Designing a minibinder against a pRiA4b Orf3-like protein

Our target is a plasmid pRiA4b Orf3-like domain-containing protein from Planctomycetota, and the sequence may cover just one domain. The site is mostly loops, with some helix and strand, and it mixes many acidic side chains with a few hydrophobic ones.

Here is the target: MSQAVFVLKVGLSGCEDIWRRIAVRGSQTLDDLHEAIFDAFDRYDEHLYSFYFPKPGSRGRARKRDGKEYTSSVMAEEESAFGEDDAPGNAEDTRMDSLGLKPRRKFHYLFDFGDEWWHDITVEQIDAPAERGKYPRILQKQGESPPQYPDSDEMDD

And here is our 92-residue starting minibinder: RRRRRRRRKKHEDEFSEEAEEIIKEVLEVKKEYSKYDEKLSKEDRDYLNEVRKKLIQMIAIYDENGLNNIMYDRLRRLEYKLDKLIKRLRKR

The two are predicted to dock like this:
């Protein structure tokens, strides 16, 4: 039920040594997960985002954008008005426990449609016991967050 | 701690140049479709019309308020969707 805690490993694509382990309640949404990832990678400028859920059993070369997409409500509502058959779902209305997630399920998170920060997410647990305190929460961090704008080696610090 | 504007987000002028480039690509989509004119369905034409309406609205907002991250993301997403349509038409 919504009391369950999902434990997710969120890796920065292409960087096997940079990842965060995040706990989120089943009653929380994909938008709550987005905010947790945003904070976990020390981002400060807001951008639009999407989650992509590839079909189970997809070939290894399936594009990350294959499968069901969920995005912010402003984009989801706007694109639903276009009448497209494959319009994205609304991440702000999509609970973690509504997604049929199972351990080892993989999906992707795209942050910033310009710079395209991709993250690969693996479901590690779906029934972890809830603890007192705030969720979502960061359980573990590995690796330093890259700067949000990676061409900024010219910063004067 | 000192804050400095990043290259991708240094100031609105740089976003304006990238946004203008994307807008030009979207507006030139019609030239690409001339190669595929017989393949355009009513749905594709309606989609193109809605994209053009959205673009005009965004340009008006840009002229009044400047480009921000959210508007830039919306432009990049429109670019992606049009590229996907072109790729689908090329396969037919």
């Amino acid at each position: 039920m919504s009391q369950a805690v999902f434990v997710l490993k969120v890796g920065l694509s292409g960087c096997e040594d940079i990842w965060r382990r995040i706990a989120v309640r089943g009653s929380q949404t994909l938008d709550d997960l987005h905010e947790a990832i945003f904070d976990a990678f020390d981002r400060y400028d807001e951008h639009l985002y999407s989650f992509y859920f590839p079909k189970p059993g997809s070939r290894g070369r399936a594009r990350k954008r294959d499968g069901k997409e969920y995005t912010s409500s402003v984009m989801a509502e706007e694109e639903s008005a276009f009448g497209e058959d494959d319009a994205p779902g609304n991440a702000e209305d999509t609970r973690m426990d509504s997604l049929g997630l199972k351990p080892r399920r993989k999906f992707h998170y795209l942050f910033d449609f310009g710079d395209e920060w991709w993250h690969d997410i693996t479901v590690e647990q779906i029934d972890a016991p809830a603890e007192r305190g705030k969720y979502p929460r960061i359980l573990q961090k590995q690796g330093e967050s890259p700067p949000q704008y990676p061409d900024s080696d010219e910063m004067d610090d | 701690r000192r804050r400095r504007r990043r290259r991708r987000k240094k100031h609105e002028d740089e976003f304006s140049e990238e946004a203008e480039e994307i807008i030009k690509e979207v507006l030139e989509v019609k030239k690409e479709y001339s190669k595929y004119d017989e393949k355009l369905s009513k749905e594709d034409r309606d989609y193109l019309n809605e994209v053009r309406k959205k673009l005009i609205q965004m340009i008006a907002i840009y002229d009044e308020n400047g480009l921000n991250n959210i508007m830039y993301d919306r432009l990049r997403r429109l670019e992606y969707k049009l590229d996907k349509l072109i790729k689908r038409l090329r396969k037919r």

The structures and binding effects that follow may be plausible, but all are computed, not measured.

At the start, the binder's third helix lies along target H47, L48, M75 and F113, while its second helix reaches target E78 and F82. Every change is in the binder, and each variant is built from, and compared with, the current lead, our best design so far.

We begin with Y47->E and R77->Q, a variant that shows reduced predicted binding. In the third helix, R77 forms salt bridges with target E69 and E79; glutamine keeps only a hydrogen bond to E69 from that pair. In the second, the new glutamate still touches target F82 but leaves E84. Both changes make the binder more negative, which probably suits this acidic surface poorly.

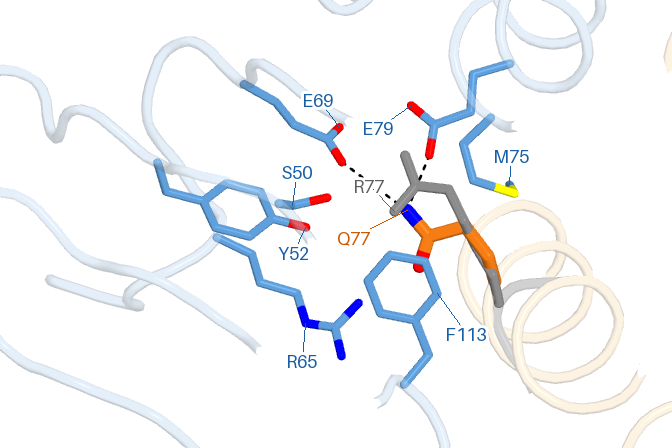
R77->Q near target E69, M75, E79 and F113, with the old side chain gray, the new one orange and target residues blue. Dashes in these pictures mark polar contacts in a single prediction; the discussion ignores those that don't recur across predictions.

Our calculations indicate that R77->H with K84->R disfavors complex formation. Histidine still rests against target M75 and F113 but, being shorter and mostly uncharged, loses the salt bridges. Binder position 84 makes no lasting contact either way, so position 77 is the likelier cause.

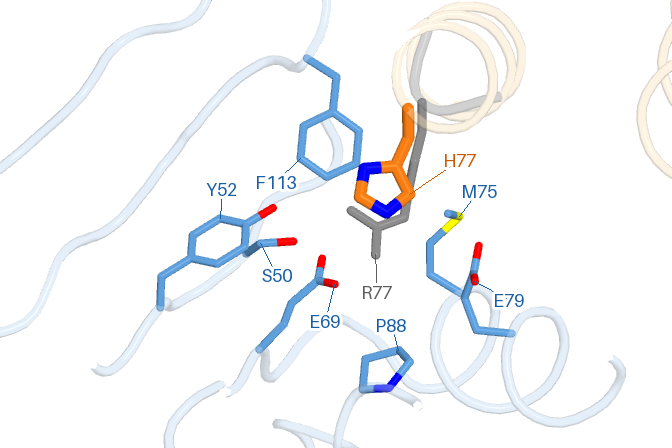
R77->H near target E69, M75, E79 and F113.

What R6->K with R7->K does to predicted binding is essentially nothing. Neither arginine in this N-terminal tail has a stable partner, and the lysines preserve the charge. K7 picks up target D151, but we keep the starting design.

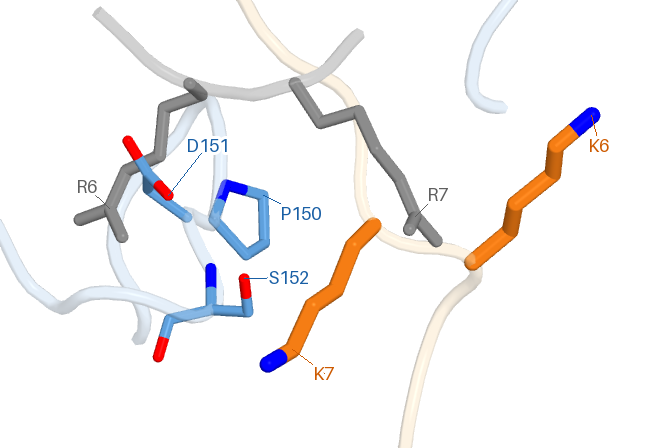
R6->K and R7->K near target P150, D151 and S152, with the old binder laid onto the new pose.

With R74->Y and R77->S, the modelled grip loosens. R74, also in the third helix, normally lies against target M75 and pairs with E78. The variant cannot be placed reliably, so we can only infer that it misses the arginines' charges.

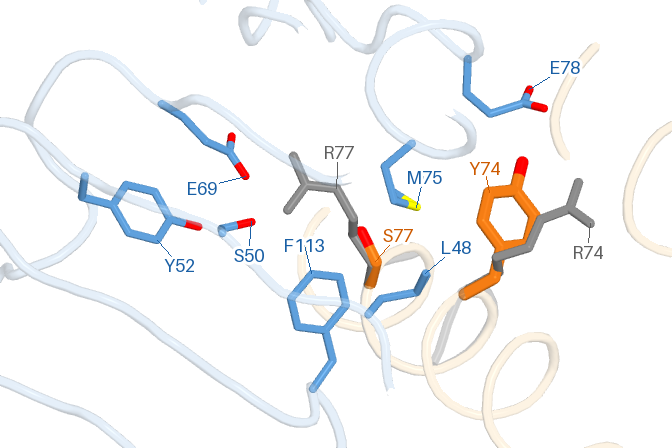
R74->Y and R77->S near target E69, M75, E78 and F113.

The sequence containing R2->E and K54->L is predicted to bind about as tightly as the current lead, which stays. Tail position 2 has no regular partner before or after. In the second helix, leucine still touches target E78 but gives up the lysine's salt bridge, so that pairing may be dispensable.

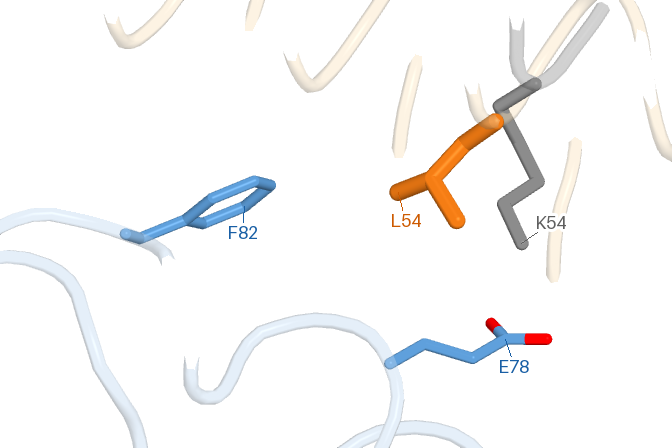
K54->L near target E78 and F82.

The Y80->M and K81->A variant is expected to lose affinity. Further along the third helix, methionine trades the tyrosine's contact with target R65 for F113, while alanine drops the lysine's salt bridges to target E79 and E84. Either could be responsible.

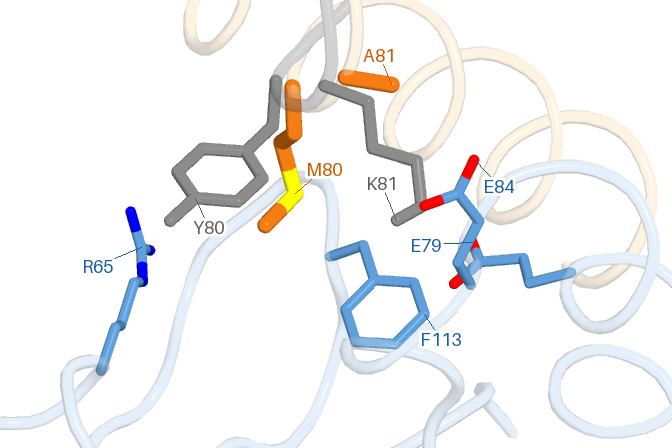
Y80->M and K81->A near target R65, E79, E84 and F113.

The D73->K and Y80->Q variant shows sharply reduced predicted binding. Binder D73 hydrogen-bonds to target H47 and to the backbone of L48 and F113. Lysine might seem a better neighbor for target D112, but it cannot accept hydrogen bonds. That explanation is tentative, since Y80 changes too and the model finds no reliable placement.

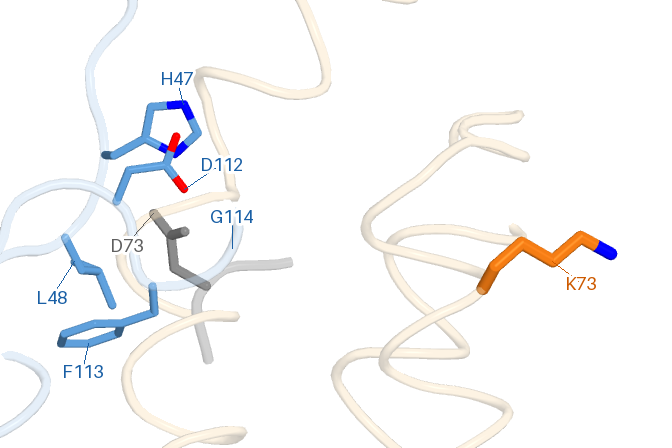
D73->K near target H47, L48, D112 and F113, with the variant laid onto the earlier design's pose.

The calculations indicate that K54->S with R76->V favors complex formation. Serine replaces the salt bridge to target E78 with a hydrogen bond. In the third helix, valine touches target F113 and G114 just as arginine did, so a compact hydrophobic group seems sufficient there. We cannot divide the credit, and both changes enter the current lead.

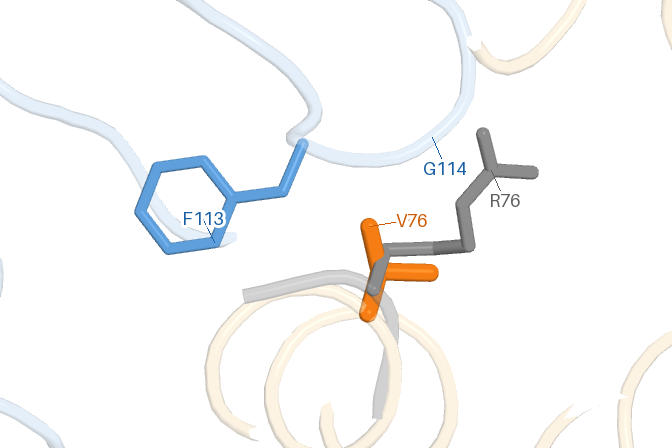
R76->V near target F113 and G114.

What I70->V with R77->I does to predicted binding is reduce it greatly. Valine shortens a side chain that sits against target H47 and L48, and isoleucine cannot pair with target E69 or E79. These are inferences, as no dependable complex emerges.

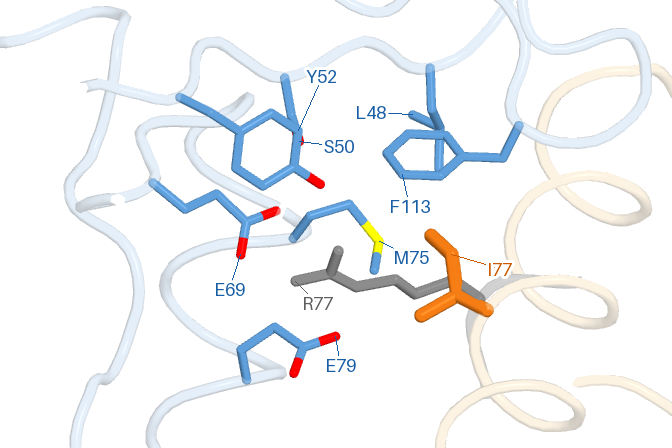
R77->I near target E69, M75, E79 and F113.

With R6->K and N68->P, the computed grip tightens greatly. R6 only grazes the target around D115 and P150, and neither new residue holds a lasting contact. The binder resettles, with L27 of its first helix meeting target E78 and F82, while its Y47 and E50 leave F82. Proline may stiffen the loop before the third helix, but contacts alone do not explain the gain. We carry both changes forward.

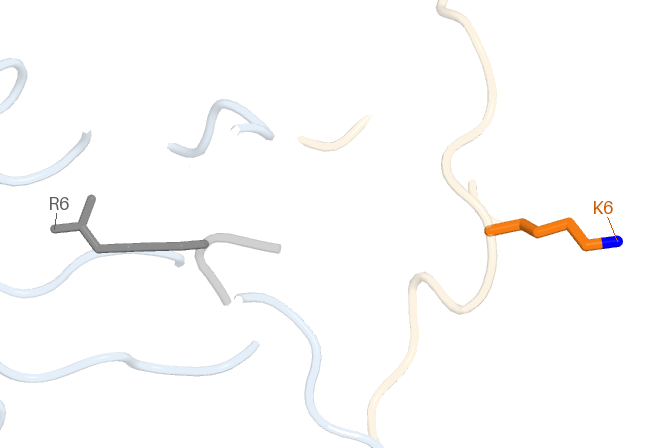
R6->K, with the old binder laid onto the new pose and no target residue close enough to draw.

The sequence containing D73->V and Y80->W is predicted to bind far more loosely. Valine touches target L48, M75 and F113, tryptophan adds L110 and F113 to its R65 contact, and the binder sits differently. The added hydrophobic contact apparently cannot replace the aspartate's hydrogen bonds.

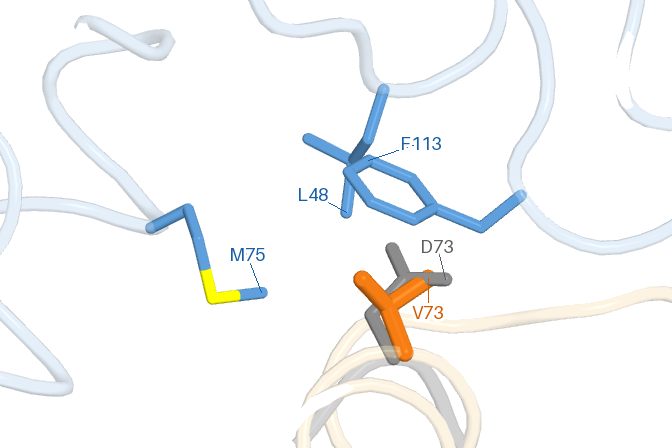
D73->V near target L48, M75 and F113, with the old binder laid onto the new pose.

The R74->Q and R77->V variant is expected to lose much of its affinity. Both positions still touch target M75, and glutamine hydrogen-bonds to E78, but the salt bridges to target E69, E78 and E79 vanish. Charge seems to matter beyond simple contact.

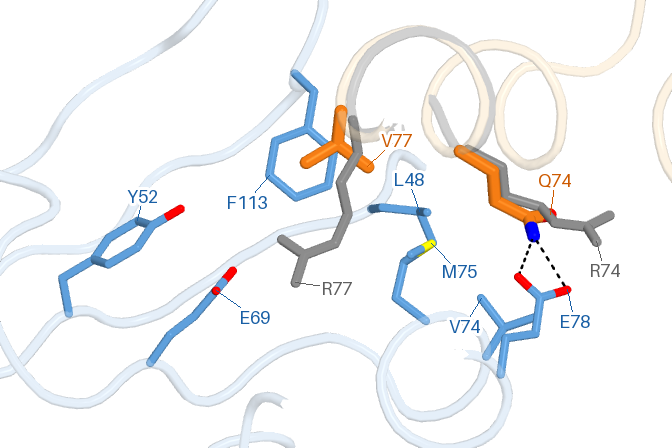
R74->Q and R77->V near target E69, M75, E78 and F113.

The K30->F and N69->A variant shows improved predicted binding. In the first helix, phenylalanine exchanges a salt bridge with target E84 for contact with F82 and D86, plausibly a good aromatic match for F82. Alanine, early in the third helix, stays against target H47 but loses the asparagine's hydrogen bonds to it and to the E46 backbone. The tail also gains contacts with target D115 and D151. Both changes join the current lead, their separate contributions unknown.

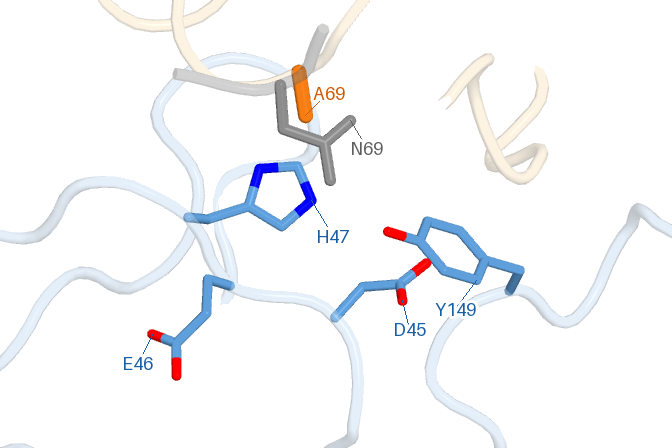
N69->A near target D45, E46, H47 and Y149.

Our calculations indicate that R74->F with R77->F strongly disfavors complex formation. Both rings touch target M75, and F77 also reaches T71, P88 and F113. But the arginines' salt bridges go, along with a hydrogen bond to target S50, and bulk appears to be no substitute.

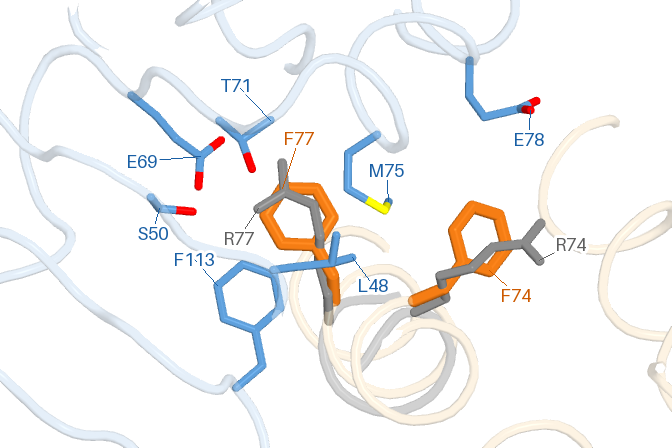
R74->F and R77->F near target S50, E69, M75, E78 and F113.

What F30->L with L78->P does to predicted binding is cut it sharply. Leucine at 30 leaves target F82 and D86 and merely brushes E84. Proline loses the contact of binder L78 with target M75 and probably distorts the third helix, so we cannot judge the leucine alone.

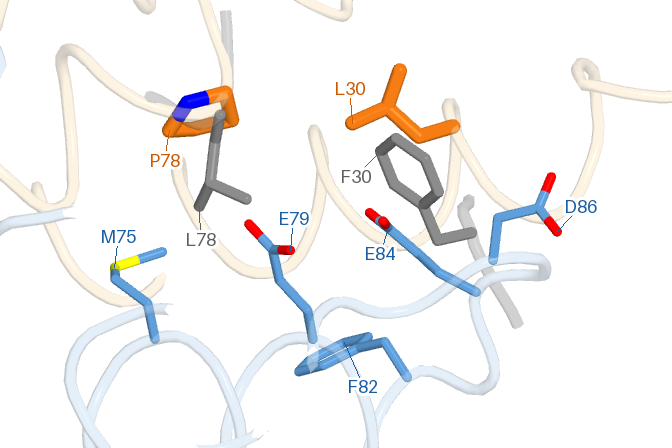
F30->L and L78->P near target M75, F82, E84 and D86.

With R74->Y and R88->H, the modelled grip loosens greatly. Tyrosine keeps target M75 but offers E78 a hydrogen bond in place of a salt bridge. Histidine, late in the third helix, loses the salt bridge to target D86, and tail contacts also fall away. Again, lost positive charge is a likely cause.

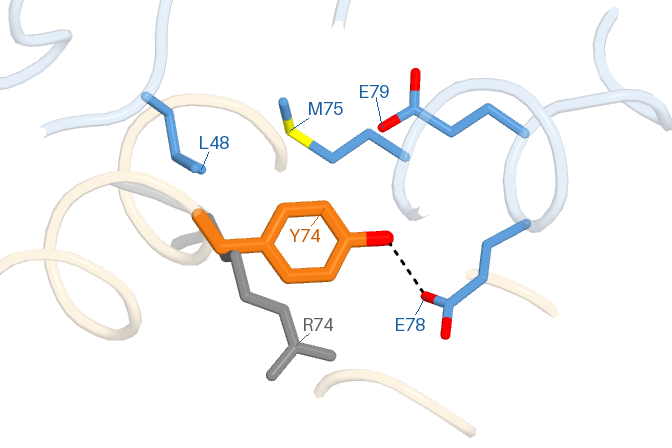
R74->Y near target L48, M75, E78 and E79.

The sequence containing D73->W and R74->G is predicted to bind much more loosely. Tryptophan leans on target F113 and G114 without the aspartate's hydrogen bonds. Glycine abandons target E78, scarcely reaches M75, and may weaken the helix too.

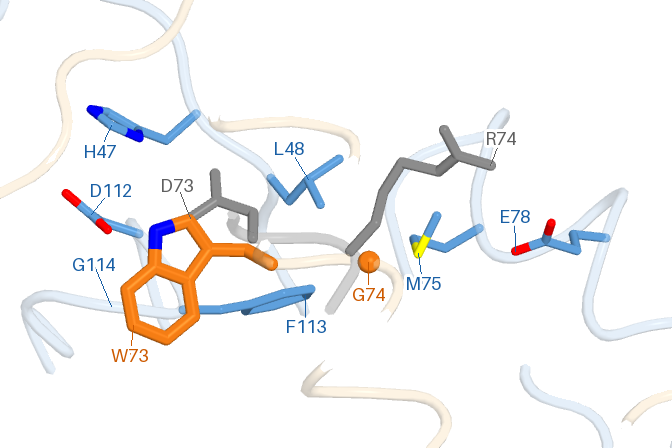
D73->W and R74->G near target H47, M75, E78 and F113.

The best design overall therefore carries R6->K, K30->F, K54->S, N68->P, N69->A and R76->V. It is predicted to bind far better than the start, with a confidently modelled interface.

Its sequence is: RRRRRKRRKKHEDEFSEEAEEIIKEVLEVFKEYSKYDEKLSKEDRDYLNEVRKSLIQMIAIYDENGLPAIMYDRLVRLEYKLDKLIKRLRKR

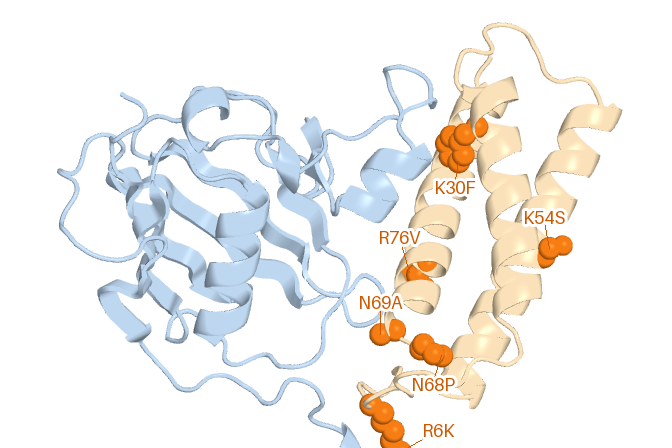
The final complex, with the target pale blue, the binder pale orange and side chains that differ from the start as orange spheres.

So what does this target want? The predictions favor an interface carried by the binder's third helix. They favor aspartate at 73, hydrogen-bonding to target H47 and the L48 and F113 backbone, and arginines at 74 and 77, which lie against target M75 while their charges reach E69, E78 and E79. Every variant replacing any of these fares worse, though always with a second change present.

Around that core, the favored design has hydrophobic I70, V76 and L78, Y80 against target R65, and positive K81 and R88 toward target E79 and D86. Its L27 and F30 cover target F82, and its basic tail meets target D45, D115 and D151. Small residues at 54 and 69 and proline at 68 suit it, although none is tested alone. The predictions argue against trading the central charged residues for neutral or bulky hydrophobic ones, reversing the charge at 73, or putting proline or glycine in the middle of the third helix.